# Fitting a helical minibinder to a grapevine glutaredoxin domain protein

A surface that mixes oily side chains with acids and bases poses a chemical problem. Covering the nonpolar groups is usually favorable, but it also strips water from nearby charges, which then need suitable partners. The target here, a glutaredoxin domain-containing protein from Vitis, has such a surface: a leucine-rich helix near its N-terminus, and a region where aromatic rings lie among charged residues. The binder has 91 residues and two helices.

Target sequence: MKCGITLTLFVLTASLCLPSSAAADHSSSDAAADFVKKTISSHKIAIFSKSYCPYCKRAKAVFKELNQVPYVVELDQREDGWNIQDALSGMVGRRTVPQVFINGKHIGGSDDTVEAYQSGDLAKLLGIAEEDSDDL

Starting binder sequence: DFYLIIQIILLIIIHIHYKIQKKAIKRKMKRKLRKLRKEYKSEMKQAESEEMRRKIREDNRRNYRKIRRKARMALKALKIQYILHVILVLA

A model of the two together, with the target as the first chain:
């Protein structure tokens, strides 16, 4: 006789325990974080960039001078670019672009990349400054 | 009647849950829009050409529409869920 109320309570309890909107947001945020981690670990040089940003163009030019081809993620050209930028900011502490990674190590932005290039540290990280060590 | 009291309590719970979730969705959207506006202003300050300003405006408009669309779809889904829960309690 009262099975409808019992079924109603069970279904309602299950529905209220499943915040589908919040779960969808967490799943999308987790996917962006996984993409960032995978991109950093899968590529020797990874640059998170916006196609119109002059600082991003400067950072890319550094690798061109070293005859290196970075893997570039253009956040302004992706549907999930905003989410990727949010996930990246959680890892590096700011939303600014560019963000440069070499061999999984965060180098920093444009200024950090240029400084590492000028000091020779970038060439060492990339394994292209081996001439002096092999003369012995 | 015991079952009528249970129905009234469930309707109150469903309504309160709806109001709380609705407010949370709107607050989340407003936070994202503030972040977008701050980033837009920063990028426009650094812009050196009209072509670059145009691309910044285009990227900002696209993200603005995405943020609002996502919030609108979440509110729509929440309203449908609310209506279904009310119907279920009254059955």
């Amino acid at each position: 006789m009262k099975c409808g109320i019992t079924l109603t309570l069970f279904v309602l309890t299950a529905s209220l325990c499943l915040p589908s909107s919040a779960a969808a947001d967490h799943s999308s945020s987790d996917a962006a974080a996984d993409f960032v981690k995978k991109t950093i670990s899968s590529h020797k040089i990874a640059i998170f960039s916006k196609s119109y940003c002059p600082y991003c163009k400067r950072a890319k030019a550094v690798f061109k001078e070293l005859n290196q081809v970075p893997y570039v993620v253009e956040l302004d050209q992706r549907e999930d670019g905003w989410n990727i930028q949010d996930a990246l900011s959680g890892m590096v502490g700011r939303r600014t672009v560019p963000q440069v990674f070499i061999n999984g190590k965060h180098i920093g932005g444009s200024d950090d990349t240029v400084e590492a290039y000028q000091s020779g540290d970038l060439a060492k990280l990339l394994g292209i400054a081996e001439e002096d060590s092999d003369d012995l | 009647d015991f079952y009528l009291i249970i129905q009234i309590i469930l309707l109150i719970i469903i309504h309160i849950h709806y109001k709380i979730q609705k407010k949370a969705i709107k607050r989340k959207m407003k936070r994202k829009l503030r972040k977008l506006r701050k980033e837009y202003k920063s990028e426009m300050k650094q812009a050196e050409s009209e072509e670059m300003r145009r691309k910044i405006r285009e990227d900002n408009r696209r993200n603005y529409r995405k943020i609002r669309r996502k919030a609108r779809m979440a509110l729509k889904a929440l309203k449908i869920q609310y209506i279904l829960h009310v119907i279920l309690v009254l059955a």

All structures and changes in binding described here come from computation, and none has been measured. Each mutant is made from the best design so far and compared with it.

## The edges of the target's W82 patch

Problem: Binder K66, in helix 2, lies against target E79, forming a salt bridge with it and a hydrogen bond to its backbone. What does K66->V do?

Solution: The edit is predicted to stabilize the complex and is carried forward. Valine only grazes target E79, and other contacts shift. Binder R62 settles against that glutamate, binder E39 trades its links to target K50 and Q85 for contact with W82, and binder K70 moves from target D25 to S28. The gain may come from this rearrangement more than from valine itself.

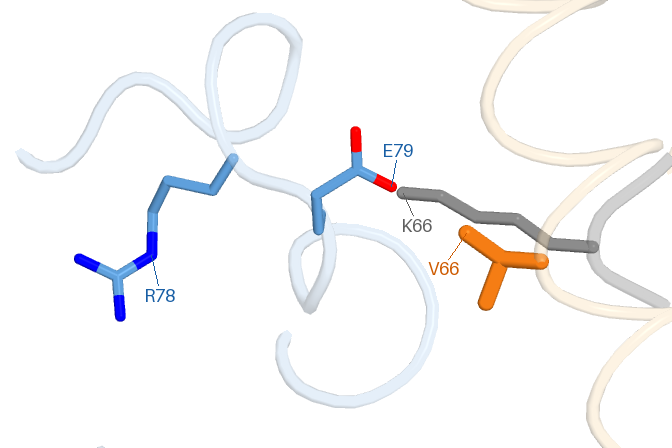
K66->V near target R78 and E79, with the old side chain in gray, the new one in orange and target residues in blue. These views use one predicted model apiece and draw its polar contacts as dashes; the text counts only contacts that most of the models share.

Problem: Binder K35, in helix 1, rests against target W82 and R95, close to the arginine's positive charge. How does K35->I fare?

Solution: This mutant scores above the best design so far and replaces it. Isoleucine keeps both contacts, while binder K70 regains target D25 and binder E39 leaves target W82. The likely benefit is that a nonpolar side chain covers the tryptophan without repelling the arginine.

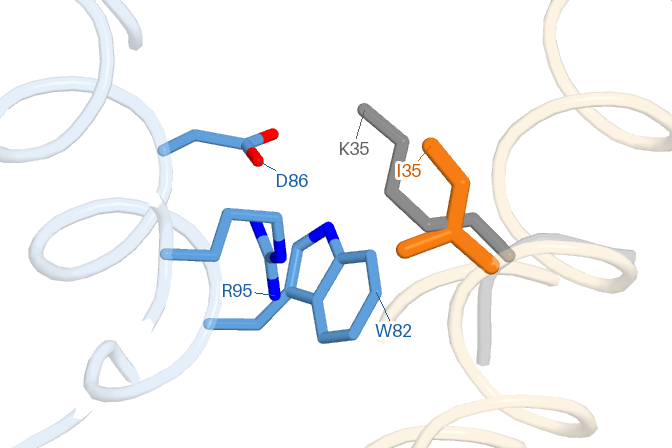
K35->I beside target W82, D86 and R95.

## The target's N-terminal helix

Problem: Binder L88, near the end of helix 2, makes nonpolar contact with target V11 and L12. What follows from L88->Q?

Solution: Predicted binding is essentially unchanged, and the edit is not kept. Glutamine gives up those contacts, and a hydrogen bond involving backbone forms with target T8. Either the changes offset each other or the leucine contributes little.

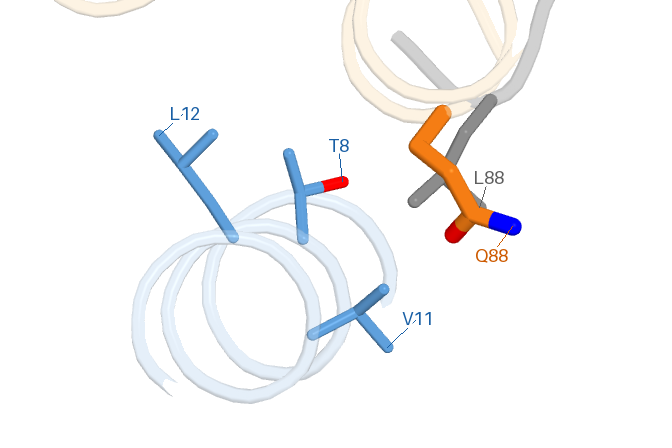
L88->Q with target T8, V11 and L12.

## Side chains around the tryptophan

Problem: Binder L36, in helix 1, leans on target W82. What is the effect of L36->N?

Solution: The mutant scores level with the best design so far, so leucine stays. Asparagine still lies against the ring, which suggests that this contact does not require a fully nonpolar side chain.

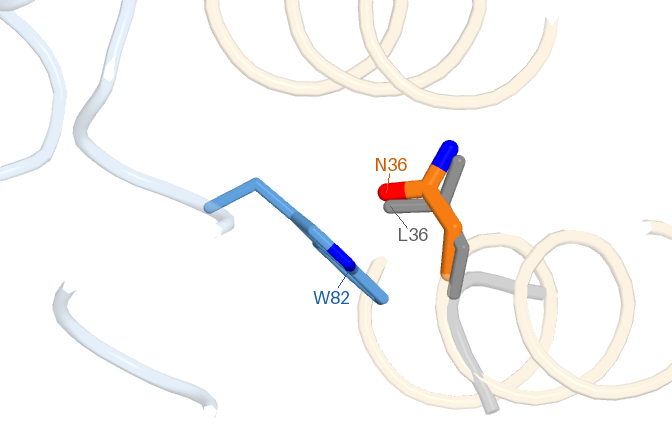
L36->N next to target W82.

Problem: Binder I67 meets the same tryptophan from helix 2. What happens with I67->V?

Solution: The edit is predicted to destabilize the complex and is dropped. Valine makes no lasting contact with the target. Both residues are nonpolar and branched at the beta carbon, so the loss probably comes from reach: valine is one carbon shorter.

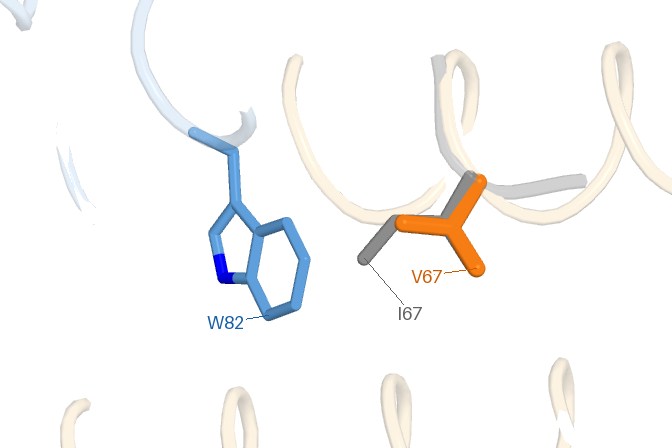
I67->V next to target W82.

## The start of binder helix 1

Problem: Binder I5 has no persistent contact with the target. Does adding a negative charge through I5->E matter?

Solution: The score hardly moves, and the edit is set aside. Glutamate finds no target partner either, presumably because the position lies outside the interface.

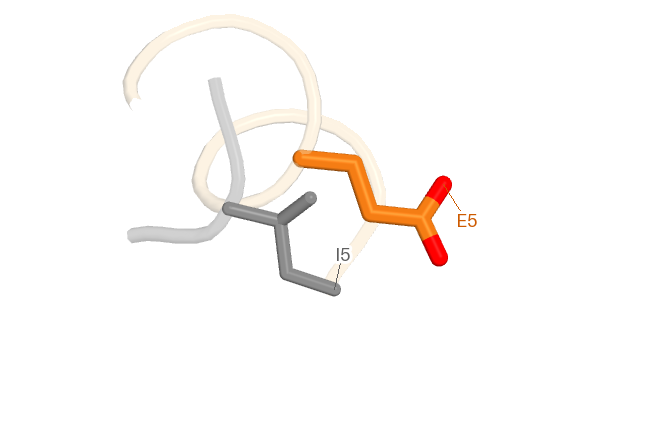
I5->E, with no target residue near enough to be drawn.

## Around the target's Y52

Problem: Binder D59, in helix 2, forms a salt bridge with target K50, hydrogen-bonds to target Y52, and touches that ring and target D76. How does D59->N compare?

Solution: It scores about the same, and aspartate remains. The neutral amide loses the salt bridge and the ring packing but keeps the hydrogen bond and the contact with target D76. A new salt bridge between binder R69 and target E79 may compensate.

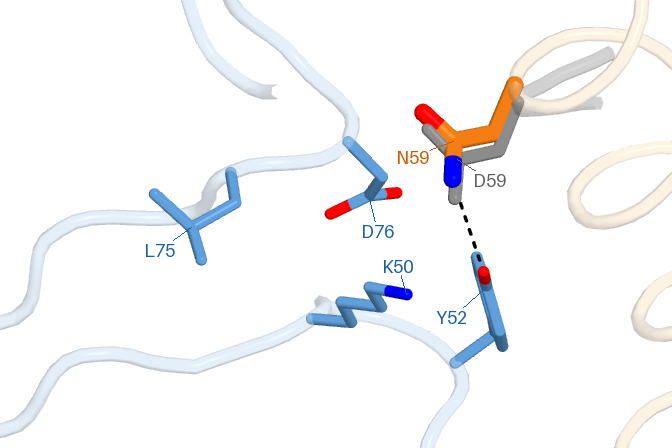
D59->N among target K50, Y52, L75 and D76.

Problem: One helical turn away, binder K55 lies against target Y52. What does K55->A do?

Solution: Predicted stability holds steady, and the edit is not adopted. Alanine still reaches the tyrosine, so lysine's length and charge appear dispensable.

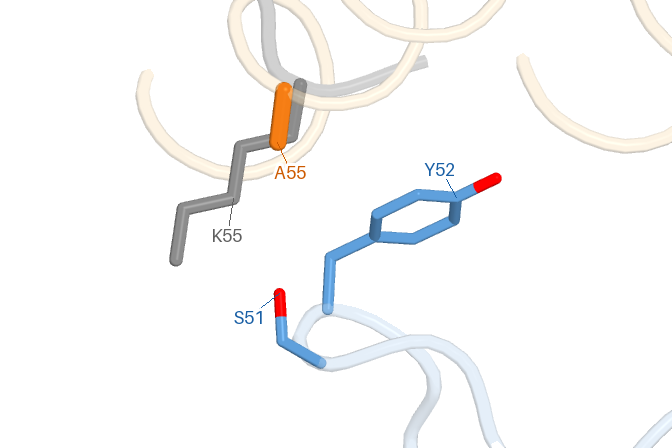
K55->A beside target S51 and Y52.

## Along binder helix 1

Problem: Binder L10 nestles against target L9 and L12. What comes of the isomer swap L10->I?

Solution: The mutant roughly ties with the best design so far and is not kept. Isoleucine contacts only target L9, and binder K70 loses its packing against target D25. The exact shape at this position seems to matter little.

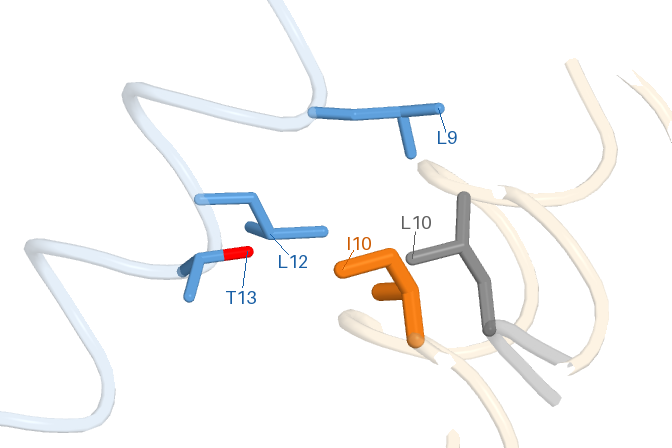
L10->I with target L9, L12 and T13.

Problem: Binder K23 has no regular partner on the target. How does K23->R fare?

Solution: No real change in binding is predicted, so lysine stays. Arginine preserves the charge and likewise finds no partner, which probably explains the result. Binder E39 loses packing against target R95, though their salt bridge survives.

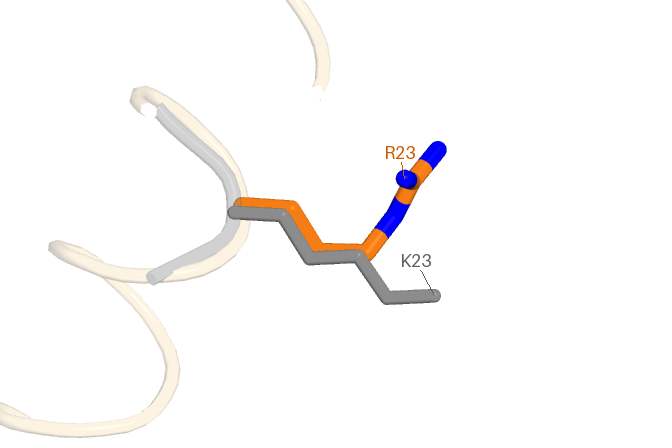
K23->R, with no target residue close enough to show.

## Binder helix 2 beside the tyrosine

Problem: Binder position 55 still holds a lysine that touches target Y52. What happens with K55->I?

Solution: This mutant scores below the best design so far and is discarded. Isoleucine touches the tyrosine, but binder D59 no longer packs against that ring, nor binder K70 against target D25. Since alanine is tolerated, lost charge is an unlikely cause. Branching next to the helical backbone may disturb the local fit.

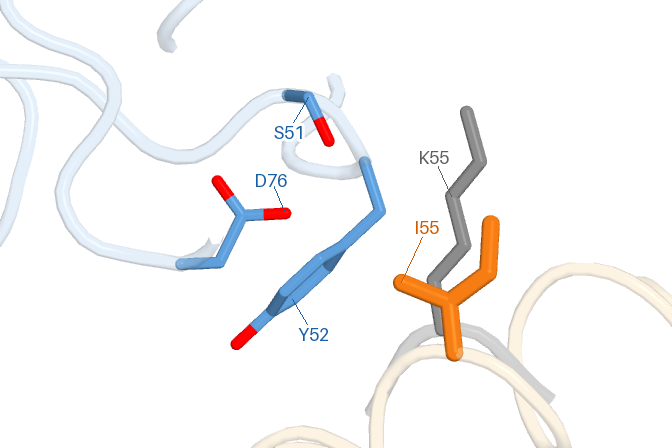
K55->I near target S51, Y52 and D76.

Problem: What if the same binder lysine, resting on target Y52, is edited by K55->L?

Solution: The result is on a par with the best design so far, which keeps its lysine. Leucine maintains the tyrosine contact with no losses elsewhere. It branches farther from the backbone than isoleucine, supporting the inference that shape matters more here than size.

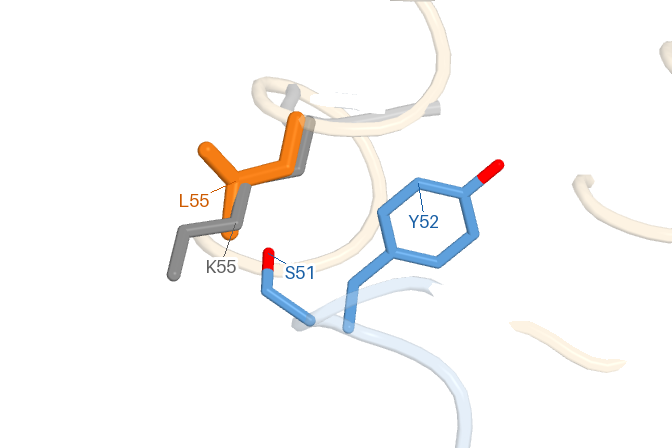
K55->L beside target S51 and Y52.

## Charge pairs with the target's D25 and R95

Problem: Binder K28, in helix 1, forms a salt bridge with target D25. What is the effect of K28->N?

Solution: The edit is neutral for predicted binding and is not retained. Asparagine scarcely reaches the aspartate, binder K70 also lets go of it, and binder L36 leaves target W82. However, binder K32 now pairs with target D25, so a neighboring lysine may be standing in.

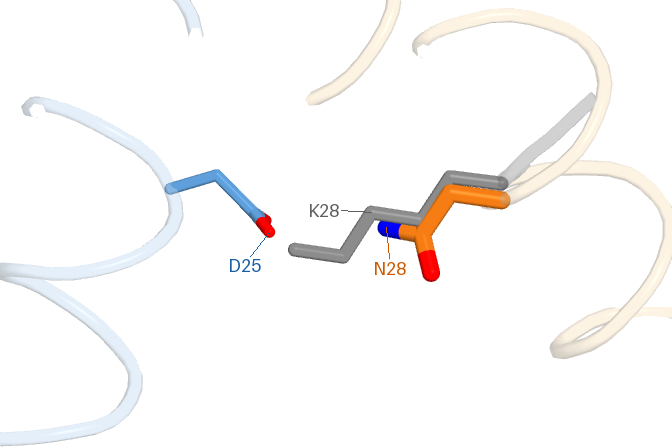
K28->N near target D25.

Problem: Binder E39, also in helix 1, lies against target R95 and forms a salt bridge with it. How does E39->K fare?

Solution: It scores far below the best design so far and is rejected. Lysine makes only glancing contact with target K50 and Q85. Binder I35 loses both target W82 and R95, and binder E43 loses its salt bridge with target K50. A positive charge near the target's arginine and lysine probably turns attraction into repulsion and loosens the surrounding patch.

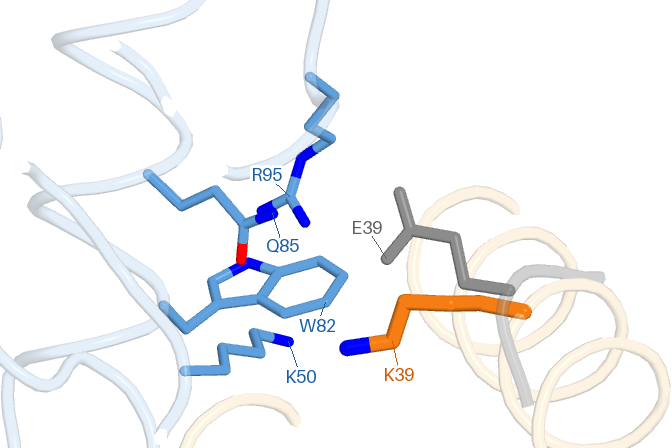
E39->K among target K50, W82, Q85 and R95.

## From the target's leucines to D25

Problem: Binder L10 covers target L9 and L12 from helix 1. What happens when L10->G removes its side chain?

Solution: Predicted stability is much the same, and leucine is retained. Glycine just brushes target L12, binder H85 loses that residue, and binder Y3 gains target M1. The contacts do not readily explain why so much packing can be spared.

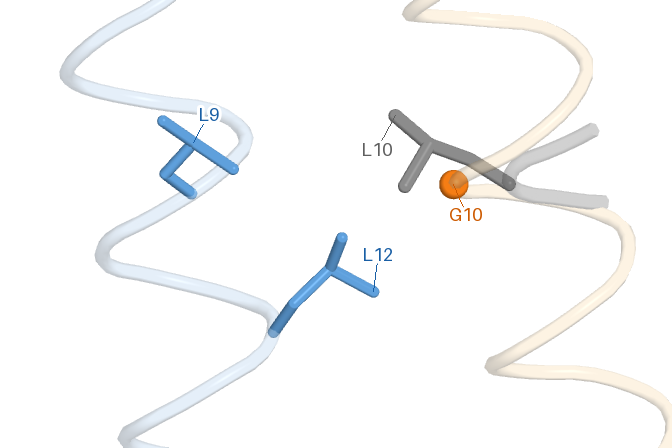
L10->G with target L9 and L12.

Problem: Binder V89, at the end of helix 2, sits at the edge of contact with target L12. What does V89->L do?

Solution: The two designs score alike, so valine stays. The longer leucine does settle against target L12, but binder L88 loses target V11. One contact may simply replace another.

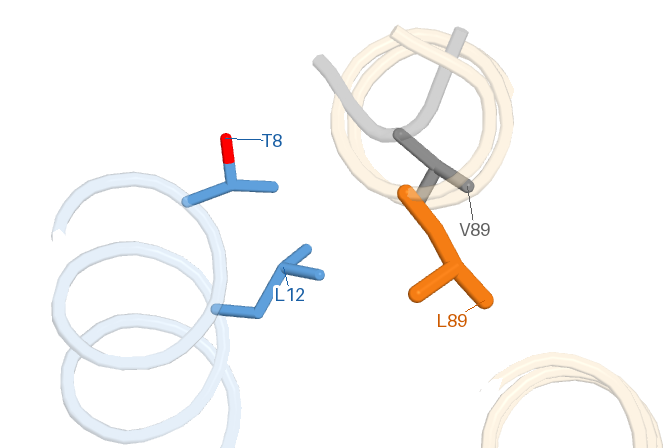
V89->L near target T8 and L12.

Problem: Binder A74, in helix 2, lightly skims target S21. How does A74->Q compare?

Solution: The complex is predicted to be about as stable as before, and the edit is not carried forward. Glutamine hydrogen-bonds to target D25. Such a bond may gain little because both groups could otherwise bond to water.

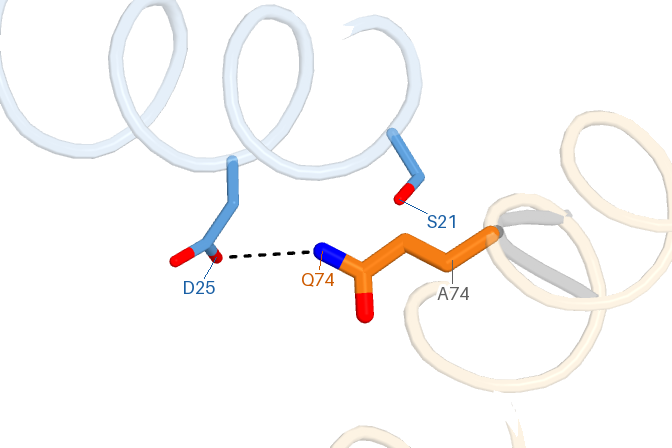
A74->Q with target S21 and D25.

Problem: Binder L88 sits against target V11 and L12. What comes of introducing an aromatic ring with L88->F?

Solution: The mutant scores about even with the best design so far and is not adopted. Phenylalanine lies against target T8 and V11, and binder Y3 picks up target M1. With glutamine also tolerated, this position seems undemanding.

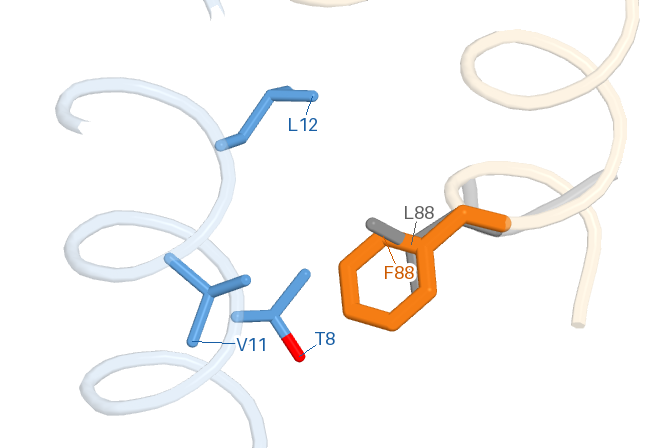
L88->F with target T8, V11 and L12.

## The whole interface

The best design overall is K66->V + K35->I. It scores far above the starting design, and its interface is predicted with confidence.

Final binder sequence: DFYLIIQIILLIIIHIHYKIQKKAIKRKMKRKLRILRKEYKSEMKQAESEEMRRKIREDNRRNYRVIRRKARMALKALKIQYILHVILVLA

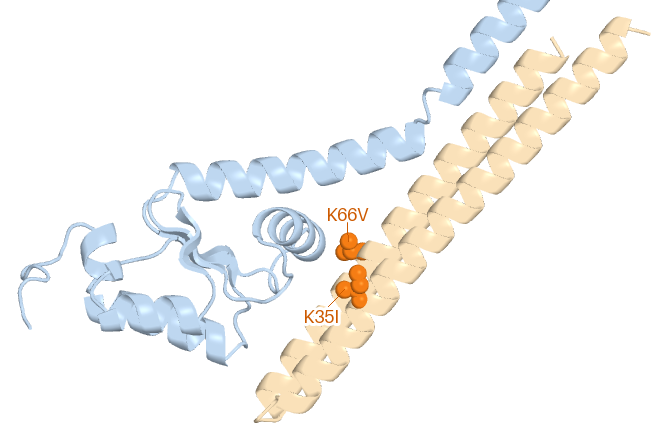
The final complex, with the target in pale blue, the binder in pale orange and the side chains from K66->V + K35->I as orange spheres.

The predictions favor a binder anchored around target W82 and R95. This calls for an acidic residue at binder position 39 to pair with the arginine, a nonpolar one such as isoleucine at 35 to lie against both, and isoleucine's reach at 67 to meet the tryptophan. At binder position 66, valine is preferred to lysine despite the salt bridge it gives up.

Target Y52 anchors a second modelled patch, surrounded by binder E43, M52, K55, I56 and D59. Of these, only 55 and 59 are edited: the first accepts lysine, alanine or leucine, and the second a hydrogen-bonding aspartate or asparagine. Contacts with the target's N-terminal helix and D25 tolerate each single edit tried, without predicted gain.

On the binder, the predictions argue against shortening the side chain at 67, against beta-branched isoleucine at 55 and, most strongly, against a positive charge at 39.